Student: The target is an archaeal class II aldolase/adducin N-terminal domain-containing protein: MQRYYDEILRYADLDNKRAVVMILRNLYNKGLITPRSGNVSFVSNNVDVMKKYGKVIWITPKGKPKILVTEQDLVPVTIDGIPLSDLVPSTELPMHLLCYQRTNAKALVHAHSPYTLLAAELEVLTDDNLKEYYETKYLIGSSVTIIERYEPGSEELAVRVSEALSKSNIAVLLGHGVVAKGENPWVALDRVEVLEMLSKILILKELFKSLSSTYMGPSHSSL

The starting design is a 91-residue minibinder: SFPQELLEALINRADASLEEIKKLPGKKVSAKKVLKPFFLAAVIFVIFLFDNFTSDNAEDIAEVIKRLIKATRKFKEKIKEIIEEEEKEER

This is the structural model for those sequences.
Amino acid sequence: MQRYYDEILRYADLDNKRAVVMILRNLYNKGLITPRSGNVSFVSNNVDVMKKYGKVIWITPKGKPKILVTEQDLVPVTIDGIPLSDLVPSTELPMHLLCYQRTNAKALVHAHSPYTLLAAELEVLTDDNLKEYYETKYLIGSSVTIIERYEPGSEELAVRVSEALSKSNIAVLLGHGVVAKGENPWVALDRVEVLEMLSKILILKELFKSLSSTYMGPSHSSL
Amino acid sequence: SFPQELLEALINRADASLEEIKKLPGKKVSAKKVLKPFFLAAVIFVIFLFDNFTSDNAEDIAEVIKRLIKATRKFKEKIKEIIEEEEKEER
Repeated sequence: MQRYYDEILRYADLDNKRAVVMILRNLYNKGLITPRSGNVSFVSNNVDVMKKYGKVIWITPKGKPKILVTEQDLVPVTIDGIPLSDLVPSTELPMHLLCYQRTNAKALVHAHSPYTLLAAELEVLTDDNLKEYYETKYLIGSSVTIIERYEPGSEELAVRVSEALSKSNIAVLLGHGVVAKGENPWVALDRVEVLEMLSKILILKELFKSLSSTYMGPSHSSL
Repeated sequence: SFPQELLEALINRADASLEEIKKLPGKKVSAKKVLKPFFLAAVIFVIFLFDNFTSDNAEDIAEVIKRLIKATRKFKEKIKEIIEEEEKEER
């Protein structure tokens, strides 16, 4: 049984492998994951990988602190779930595989985005609120789909996320986090980060409206 | 929870301030003067919530925020009622 991957896999997809490592550290630095949370994947675009193994995804490993992950820790799995190494993939692998099977995703970023979750719970993460920002149209590129609570790693969660990512570029998983798709890992990351920024803005806007000292009449505050 | 306890303390202090104002002449002016300190205290409370917030407790924090918004609306309504009552008494 192979503990590491063969030579074709070892040298494939180096730019995206490096991107995943950098993305994990960026997610941690921005408070979007803890060391043992989050996962990132992408579809191999290497012709020799495709010829030998078919469609292959690379995904972050199970259990290793994400800030310690290197390119050599990434786990290659076929689209049908066949492991191509002895490395253990993220427990969220089912969600990633189903999304690649059912959507146009080429990369997926899953983070625990605290302000996005808070905005969803406060019911301010709505199409009407989001459309006010050009980032929604030009960077996110879609509406946002909010999903009810499901057990992490479950088949039902995978089904619901794949359905959401058929309609939107981002799914918000109540009680859990977010998953964004992109044509590459950087686009998926950007969607996660933009939504987190917009969510913080929407929360602050709602709080300002609710807590403002201005009220009810011509006798309003006159700072 | 600790955030809930702090919210209750804020609400109780705001209500106590309004009860003291009801005992005084010039309630309209005094009621307006309580609103700014309440707003500032609420902002400080929100800063505290954000410092103690993670993805794991987002639902609990959202509930606290919903209660703060409701309490703020009720506080503004109580101030409006005090002002309107004094205006009627002046007629």

Where does it sit?

Tutor: On a largely nonpolar surface, where one target helix carries Y115, L118 and L122 and another carries L207 and L211. The binder covers it with helices 2 and 3 and their connecting loop. All structures and binding effects here are computed, not measured. Mutations are in the binder, and each design is compared with the template, the best so far.

Student: Would K36H, E59Q, A62M and I69L together likely compromise the binder's hold?

Tutor: Yes, likely, so the template stays. On helix 3, E59 forms a salt bridge with target R149, and A62 lies against target E121 and L122. Glutamine removes the charge and methionine may crowd the interface, but without a reliable pose the cause is uncertain.

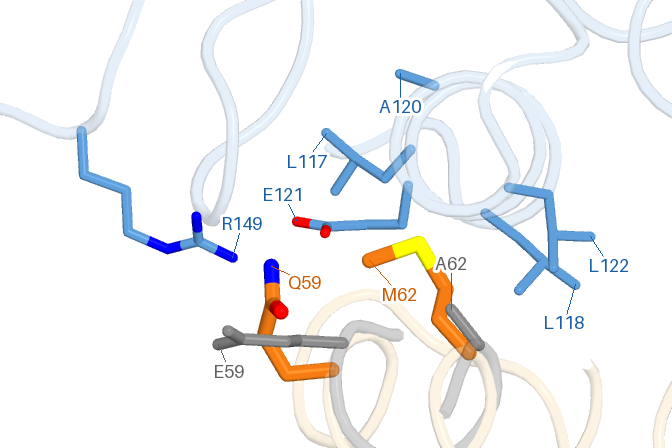
A62M and E59Q are overlaid on the earlier pose near target E121, L122 and R149, with old side chains gray, new ones orange and target residues blue. Here and below, any dashes link polar atoms that lie close in one sampled model; some don't hold up in repeat predictions, and the text doesn't count them.

Student: Does F50L weaken or strengthen the association?

Tutor: It's predicted to strengthen it, and becomes the template. This helix 2 phenylalanine rests on target Y115 and I203, whereas leucine only grazes Y115, L118, L204 and L207. Binder S55 gains a hydrogen bond to target H112's backbone, though binder I61 and K80 lose contacts. Perhaps the smaller side chain lets the binder settle better.

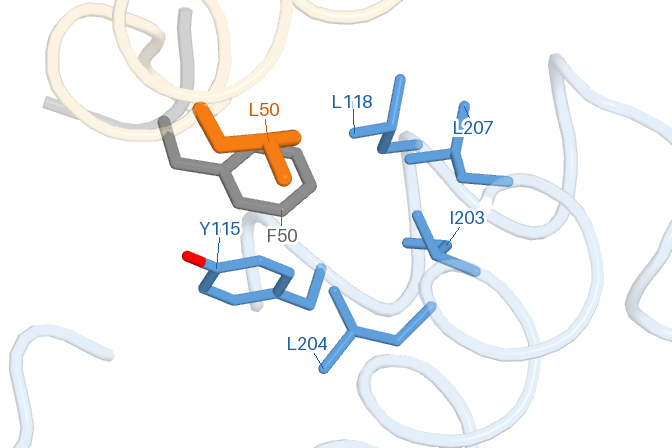
F50L is shown with target Y115, L118, I203, L204 and L207.

Student: How would V43F change the interaction?

Tutor: It likely wouldn't, so V43 stays. This helix 2 valine has no lasting contact, while phenylalanine reaches target F208 and L211. Extra nonpolar contact brings no evident benefit here.

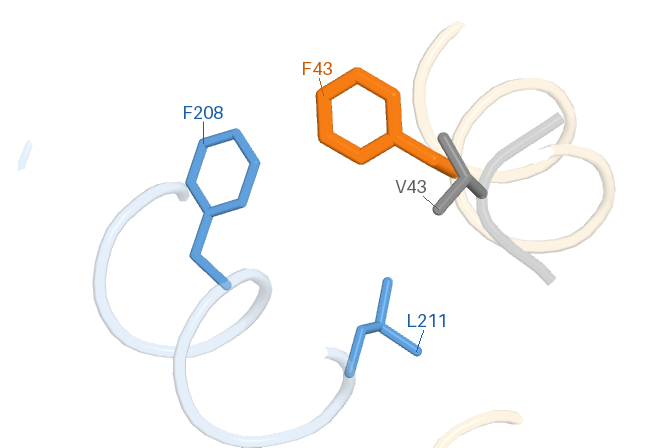
V43F is shown with target F208 and L211.

Student: Assume F53L is introduced. Is binding predicted to drop?

Tutor: No, it's predicted to rise sharply, and L53 joins the template. Both side chains reach from the loop to target P114, Y115 and L118. With leucine, binder A58 and I61 also meet L118, although S55 loses its hydrogen bond. Leucine may fit this patch in a way that lets helix 3 close in.

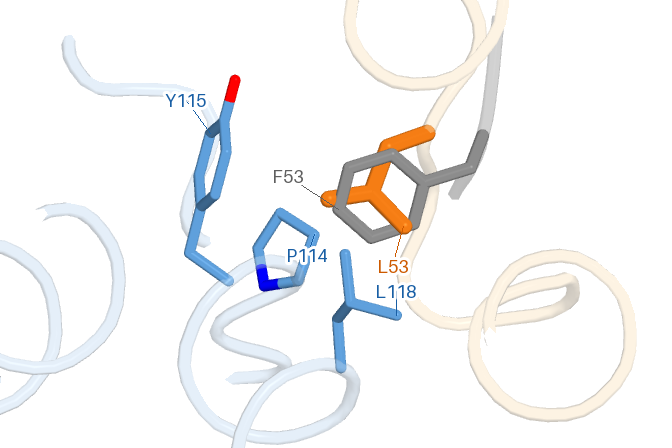
F53L is shown with target P114, Y115 and L118.

Student: Would T72H likely compromise the hold?

Tutor: Unlikely; it probably stays the same, and T72 remains. On helix 3, histidine keeps threonine's contact with target L211 and adds hydrogen bonds to the backbone of S210 and S212. Binder A42 and K76 lose contacts, which may offset that.

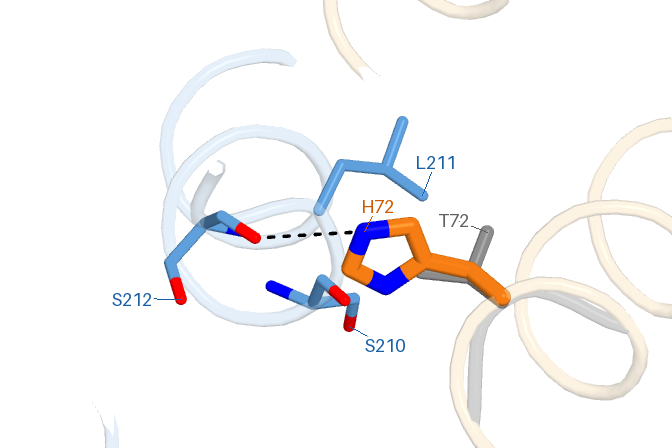
T72H is shown with target S210, L211 and S212.

Student: Does the design with L53I, S55I, A58K and I65F weaken or strengthen the association?

Tutor: It's predicted to weaken it greatly, and is set aside. In the template, L53, A58 and I65 gather around target L118, and S55 touches target H112. Added bulk and charge could disrupt that fit, but no dependable pose shows which mutation matters.

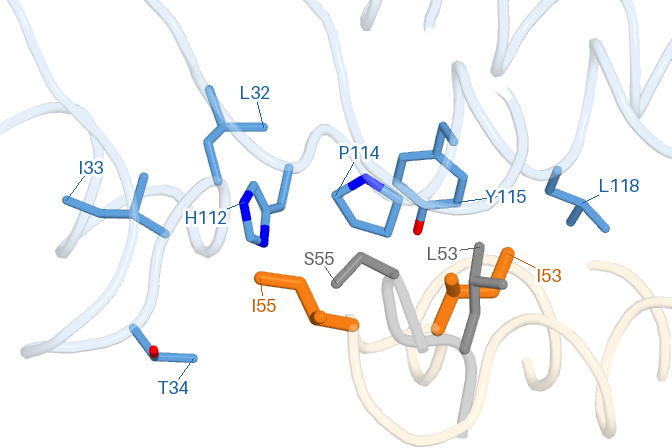
S55I and L53I are shown with target H112, P114, Y115 and L118.

Student: How would F39S change the interaction?

Tutor: Probably very little, so the template stands. On helix 2, phenylalanine leans on target L211 and S212; serine instead hydrogen-bonds to the backbone of L211 and S213. Polar contacts seem able to replace the ring's packing.

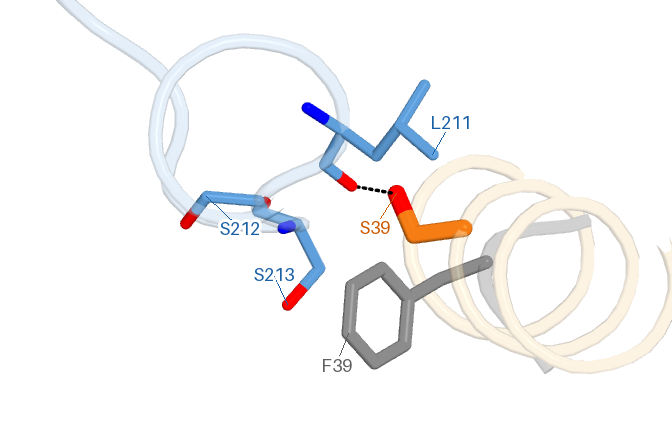
F39S is shown with target L211, S212 and S213.

Student: Assume F39W, E59Q, A62Q and K66R are introduced. Is binding predicted to drop?

Tutor: Yes, predicted to drop steeply, so none is kept. The template's E59 and K66 form salt bridges with target R149 and E123, with little A62 between them on helix 3. Altering those pairs while enlarging positions 39 and 62 may spoil the fit, though the new contacts are unknown.

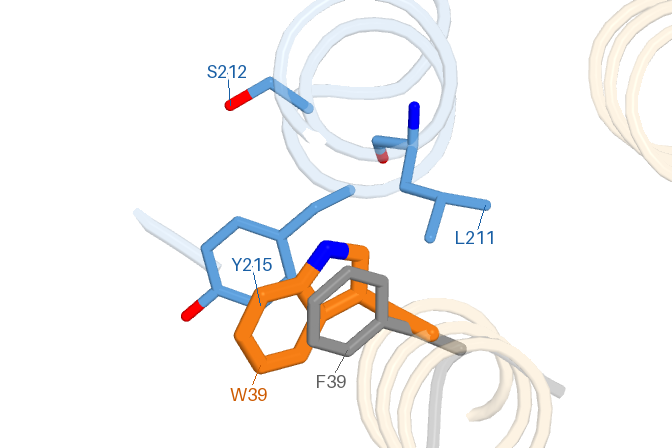
F39W is shown with target L211, S212 and Y215.

Student: Would I69Q likely loosen the hold?

Tutor: Unlikely; it probably stays level, and the template is unchanged. Glutamine on helix 3 keeps isoleucine's contact with target S210 and adds hydrogen bonds to E206 and S210. These may only repay the cost of taking polar groups from water.

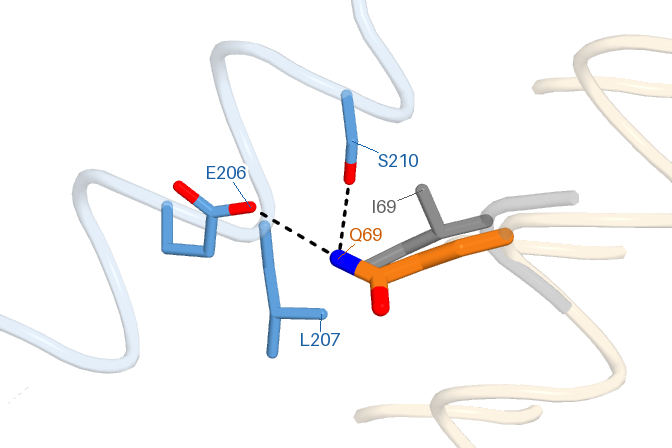
I69Q is shown with target E206, L207 and S210.

Student: Does F39E weaken or strengthen the association?

Tutor: Neither, by prediction, so it isn't adopted. Glutamate gives up the ring's contact with target L211, still touches S212 and hydrogen-bonds to S213. As with serine, this position appears comfortable being polar.

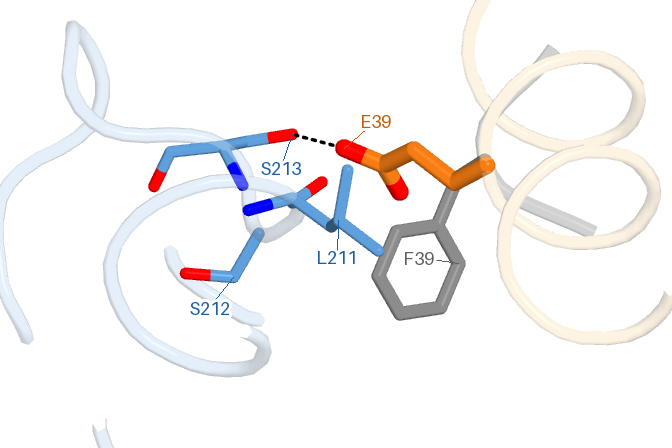
F39E is shown with target L211, S212 and S213.

Student: How would L35K, A42S, A58F and E59D change the interaction?

Tutor: They're expected to weaken it severely, and are discarded. Binder A42 sits against target L211, and binder A58 against target L117 and L118. Phenylalanine may be too big there, and aspartate too short for target R149, but the design can't be placed reliably enough to tell.

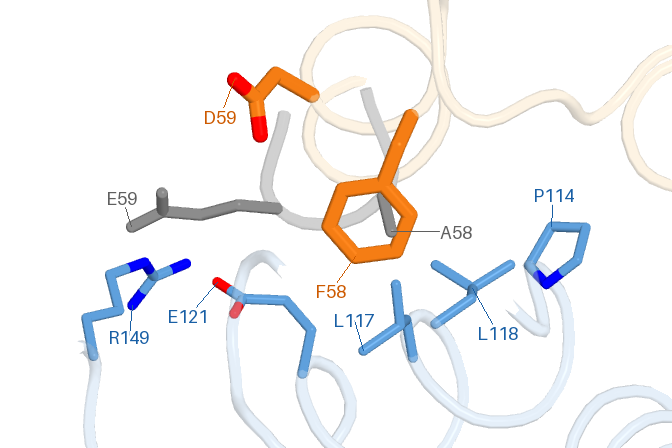
A58F and E59D are shown with target L117, L118, E121 and R149.

Student: Suppose F39L, L50M, L53K and I61M go in. Is binding predicted to drop?

Tutor: Yes, a large drop is predicted, leaving the template as it is. Lysine would bring a charge to the patch of target P114, Y115 and L118 that L53 covers. That is a plausible cause, but the pose is unresolved and the other mutations may contribute.

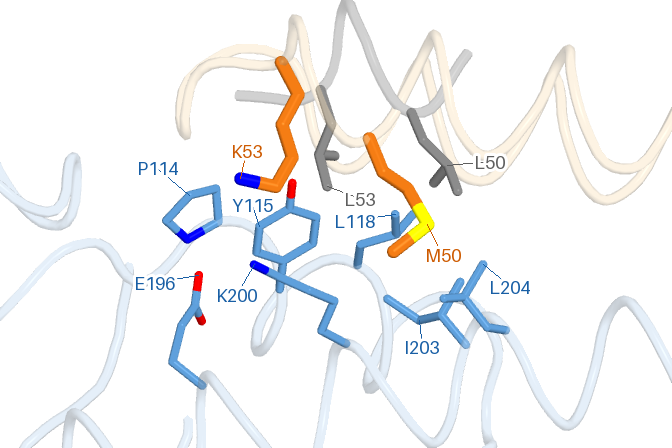
L50M and L53K are shown with target P114, Y115, L118 and L204.

Student: Would E59K, T72V, K76Y and I83V likely compromise the hold?

Tutor: Unlikely; it probably stays the same, and these helix 3 mutations aren't kept. K59 trades the salt bridge with target R149 for like charges side by side. V72 and Y76 reach target T214, while position 83 stays off the interface. Either the bridge matters little or the new packing compensates.

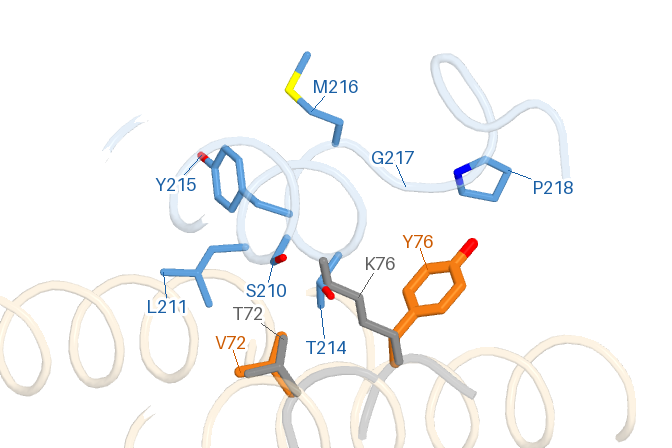
K76Y and T72V are shown with target S210, L211 and T214.

Student: Does combining V34L, F39S, S55A and I69Q weaken or strengthen the association?

Tutor: It's predicted to strengthen it, and all four enter the template. S39 and Q69 replace nonpolar side chains and make the same hydrogen bonds as they do singly. A55 touches target H112 as serine does, and position 34 makes no lasting contact either way. Since F39S and I69Q are each neutral alone, the contacts don't explain the gain.

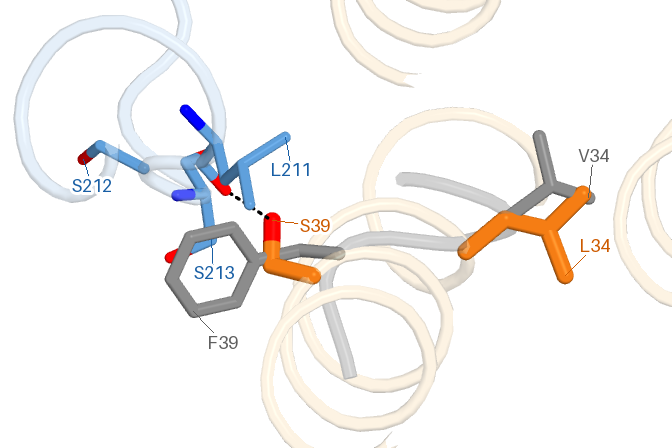
F39S and V34L are shown with target L211, S212 and S213.

Student: How would K36L, L53Q, K66S and R73A change the interaction?

Tutor: They would likely weaken it greatly, so the template stays. No trustworthy pose emerges, but glutamine would put a polar group where L53 covers nonpolar surface, and serine can't keep K66's salt bridge with target E123. Binder K36 and R73 have little contact to lose.

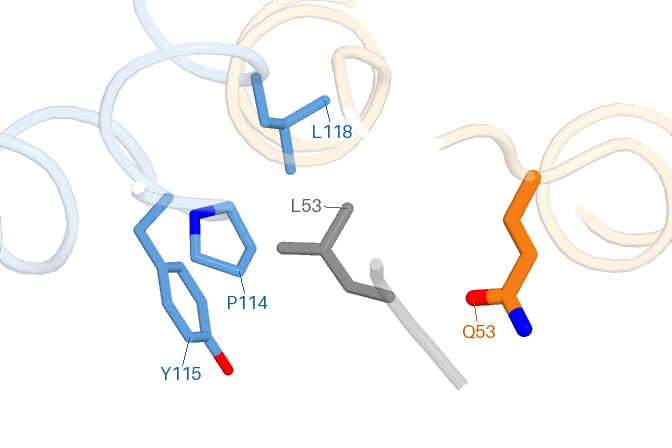
L53Q is overlaid on the earlier pose beside target P114, Y115 and L118.

Student: Assume L50E, E59W, A62N and L68M are introduced. Is binding predicted to drop?

Tutor: Yes, predicted to fall a long way, and none carries forward. L50 lies near target Y115, L118 and L204, probably poor surroundings for a charge, and asparagine may not fit where A62 meets target L122. With the placement uncertain, both remain guesses.

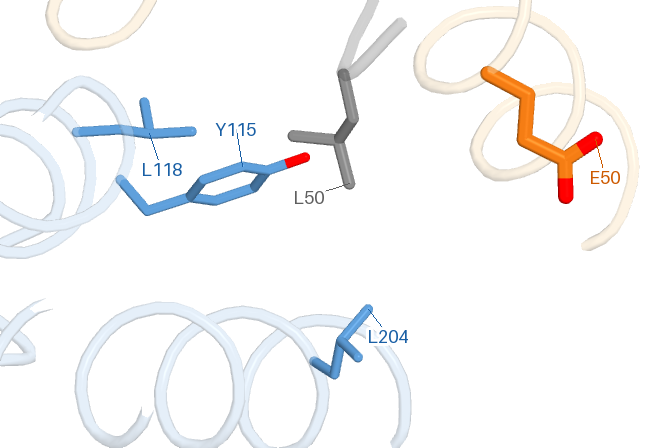
L50E is overlaid on the earlier pose beside target Y115, L118 and L204.

Student: Would L53W likely compromise the hold?

Tutor: Yes, likely by a lot, so L53 stays. Leucine fits against target P114, Y115 and L118, whereas tryptophan alone leaves the binder without a convincing pose. As phenylalanine also trails leucine, the patch probably lacks room for aromatic rings.

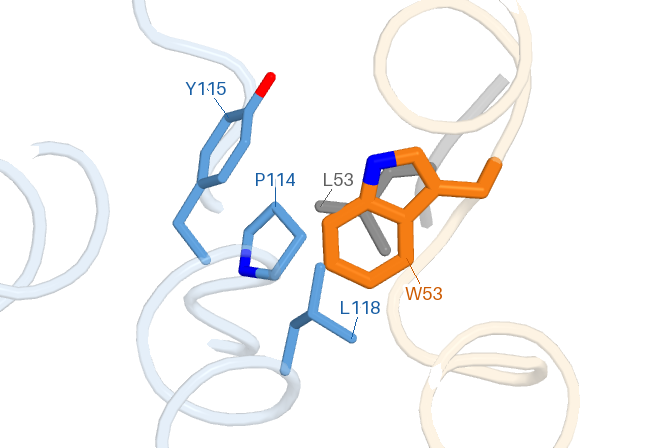
L53W is shown with target P114, Y115 and L118.

Student: Which design is best overall?

Tutor: The one carrying V34L, F39S, F50L, F53L, S55A and I69Q, with a confidently modelled interface and far better predicted binding than the start: SFPQELLEALINRADASLEEIKKLPGKKVSAKKLLKPFSLAAVIFVIFLLDNLTADNAEDIAEVIKRLQKATRKFKEKIKEIIEEEEKEER

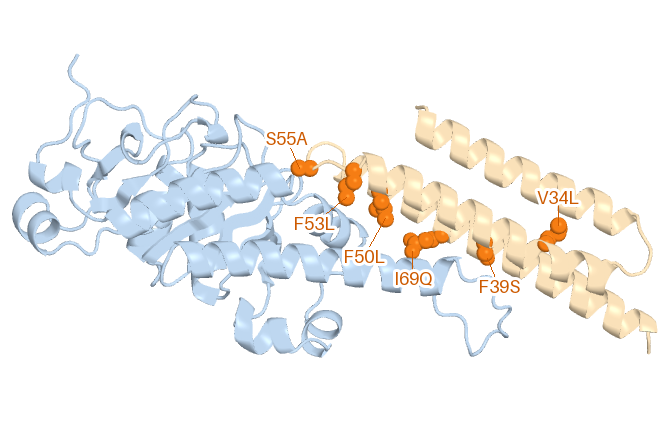
The final complex has the target in pale blue and the binder in pale orange, with side chains that differ from the start as orange spheres.

Student: What does this target want from a binder?

Tutor: The predictions favor compact nonpolar side chains facing target P114, Y115 and L118, above all leucine at binder position 53, with leucine also preferred to phenylalanine at 50. Binder A58, I61, A62 and I65 cover the area around target L118 and L122, while binder A42, V46, L68 and T72 cover target L207 and L211.

At the edges, binder positions 39 and 69 accept hydrogen-bonding side chains, though extra contacts alone bring no clear predicted gain. Binder E59 and K66 supply salt bridges, the former dispensable in at least one combination.

The predictions argue most directly against aromatic bulk at 53. Charged or polar residues at 50 or 53, and anything larger than alanine at 58 or 62, also look unfavorable, though that evidence comes only from combined mutations.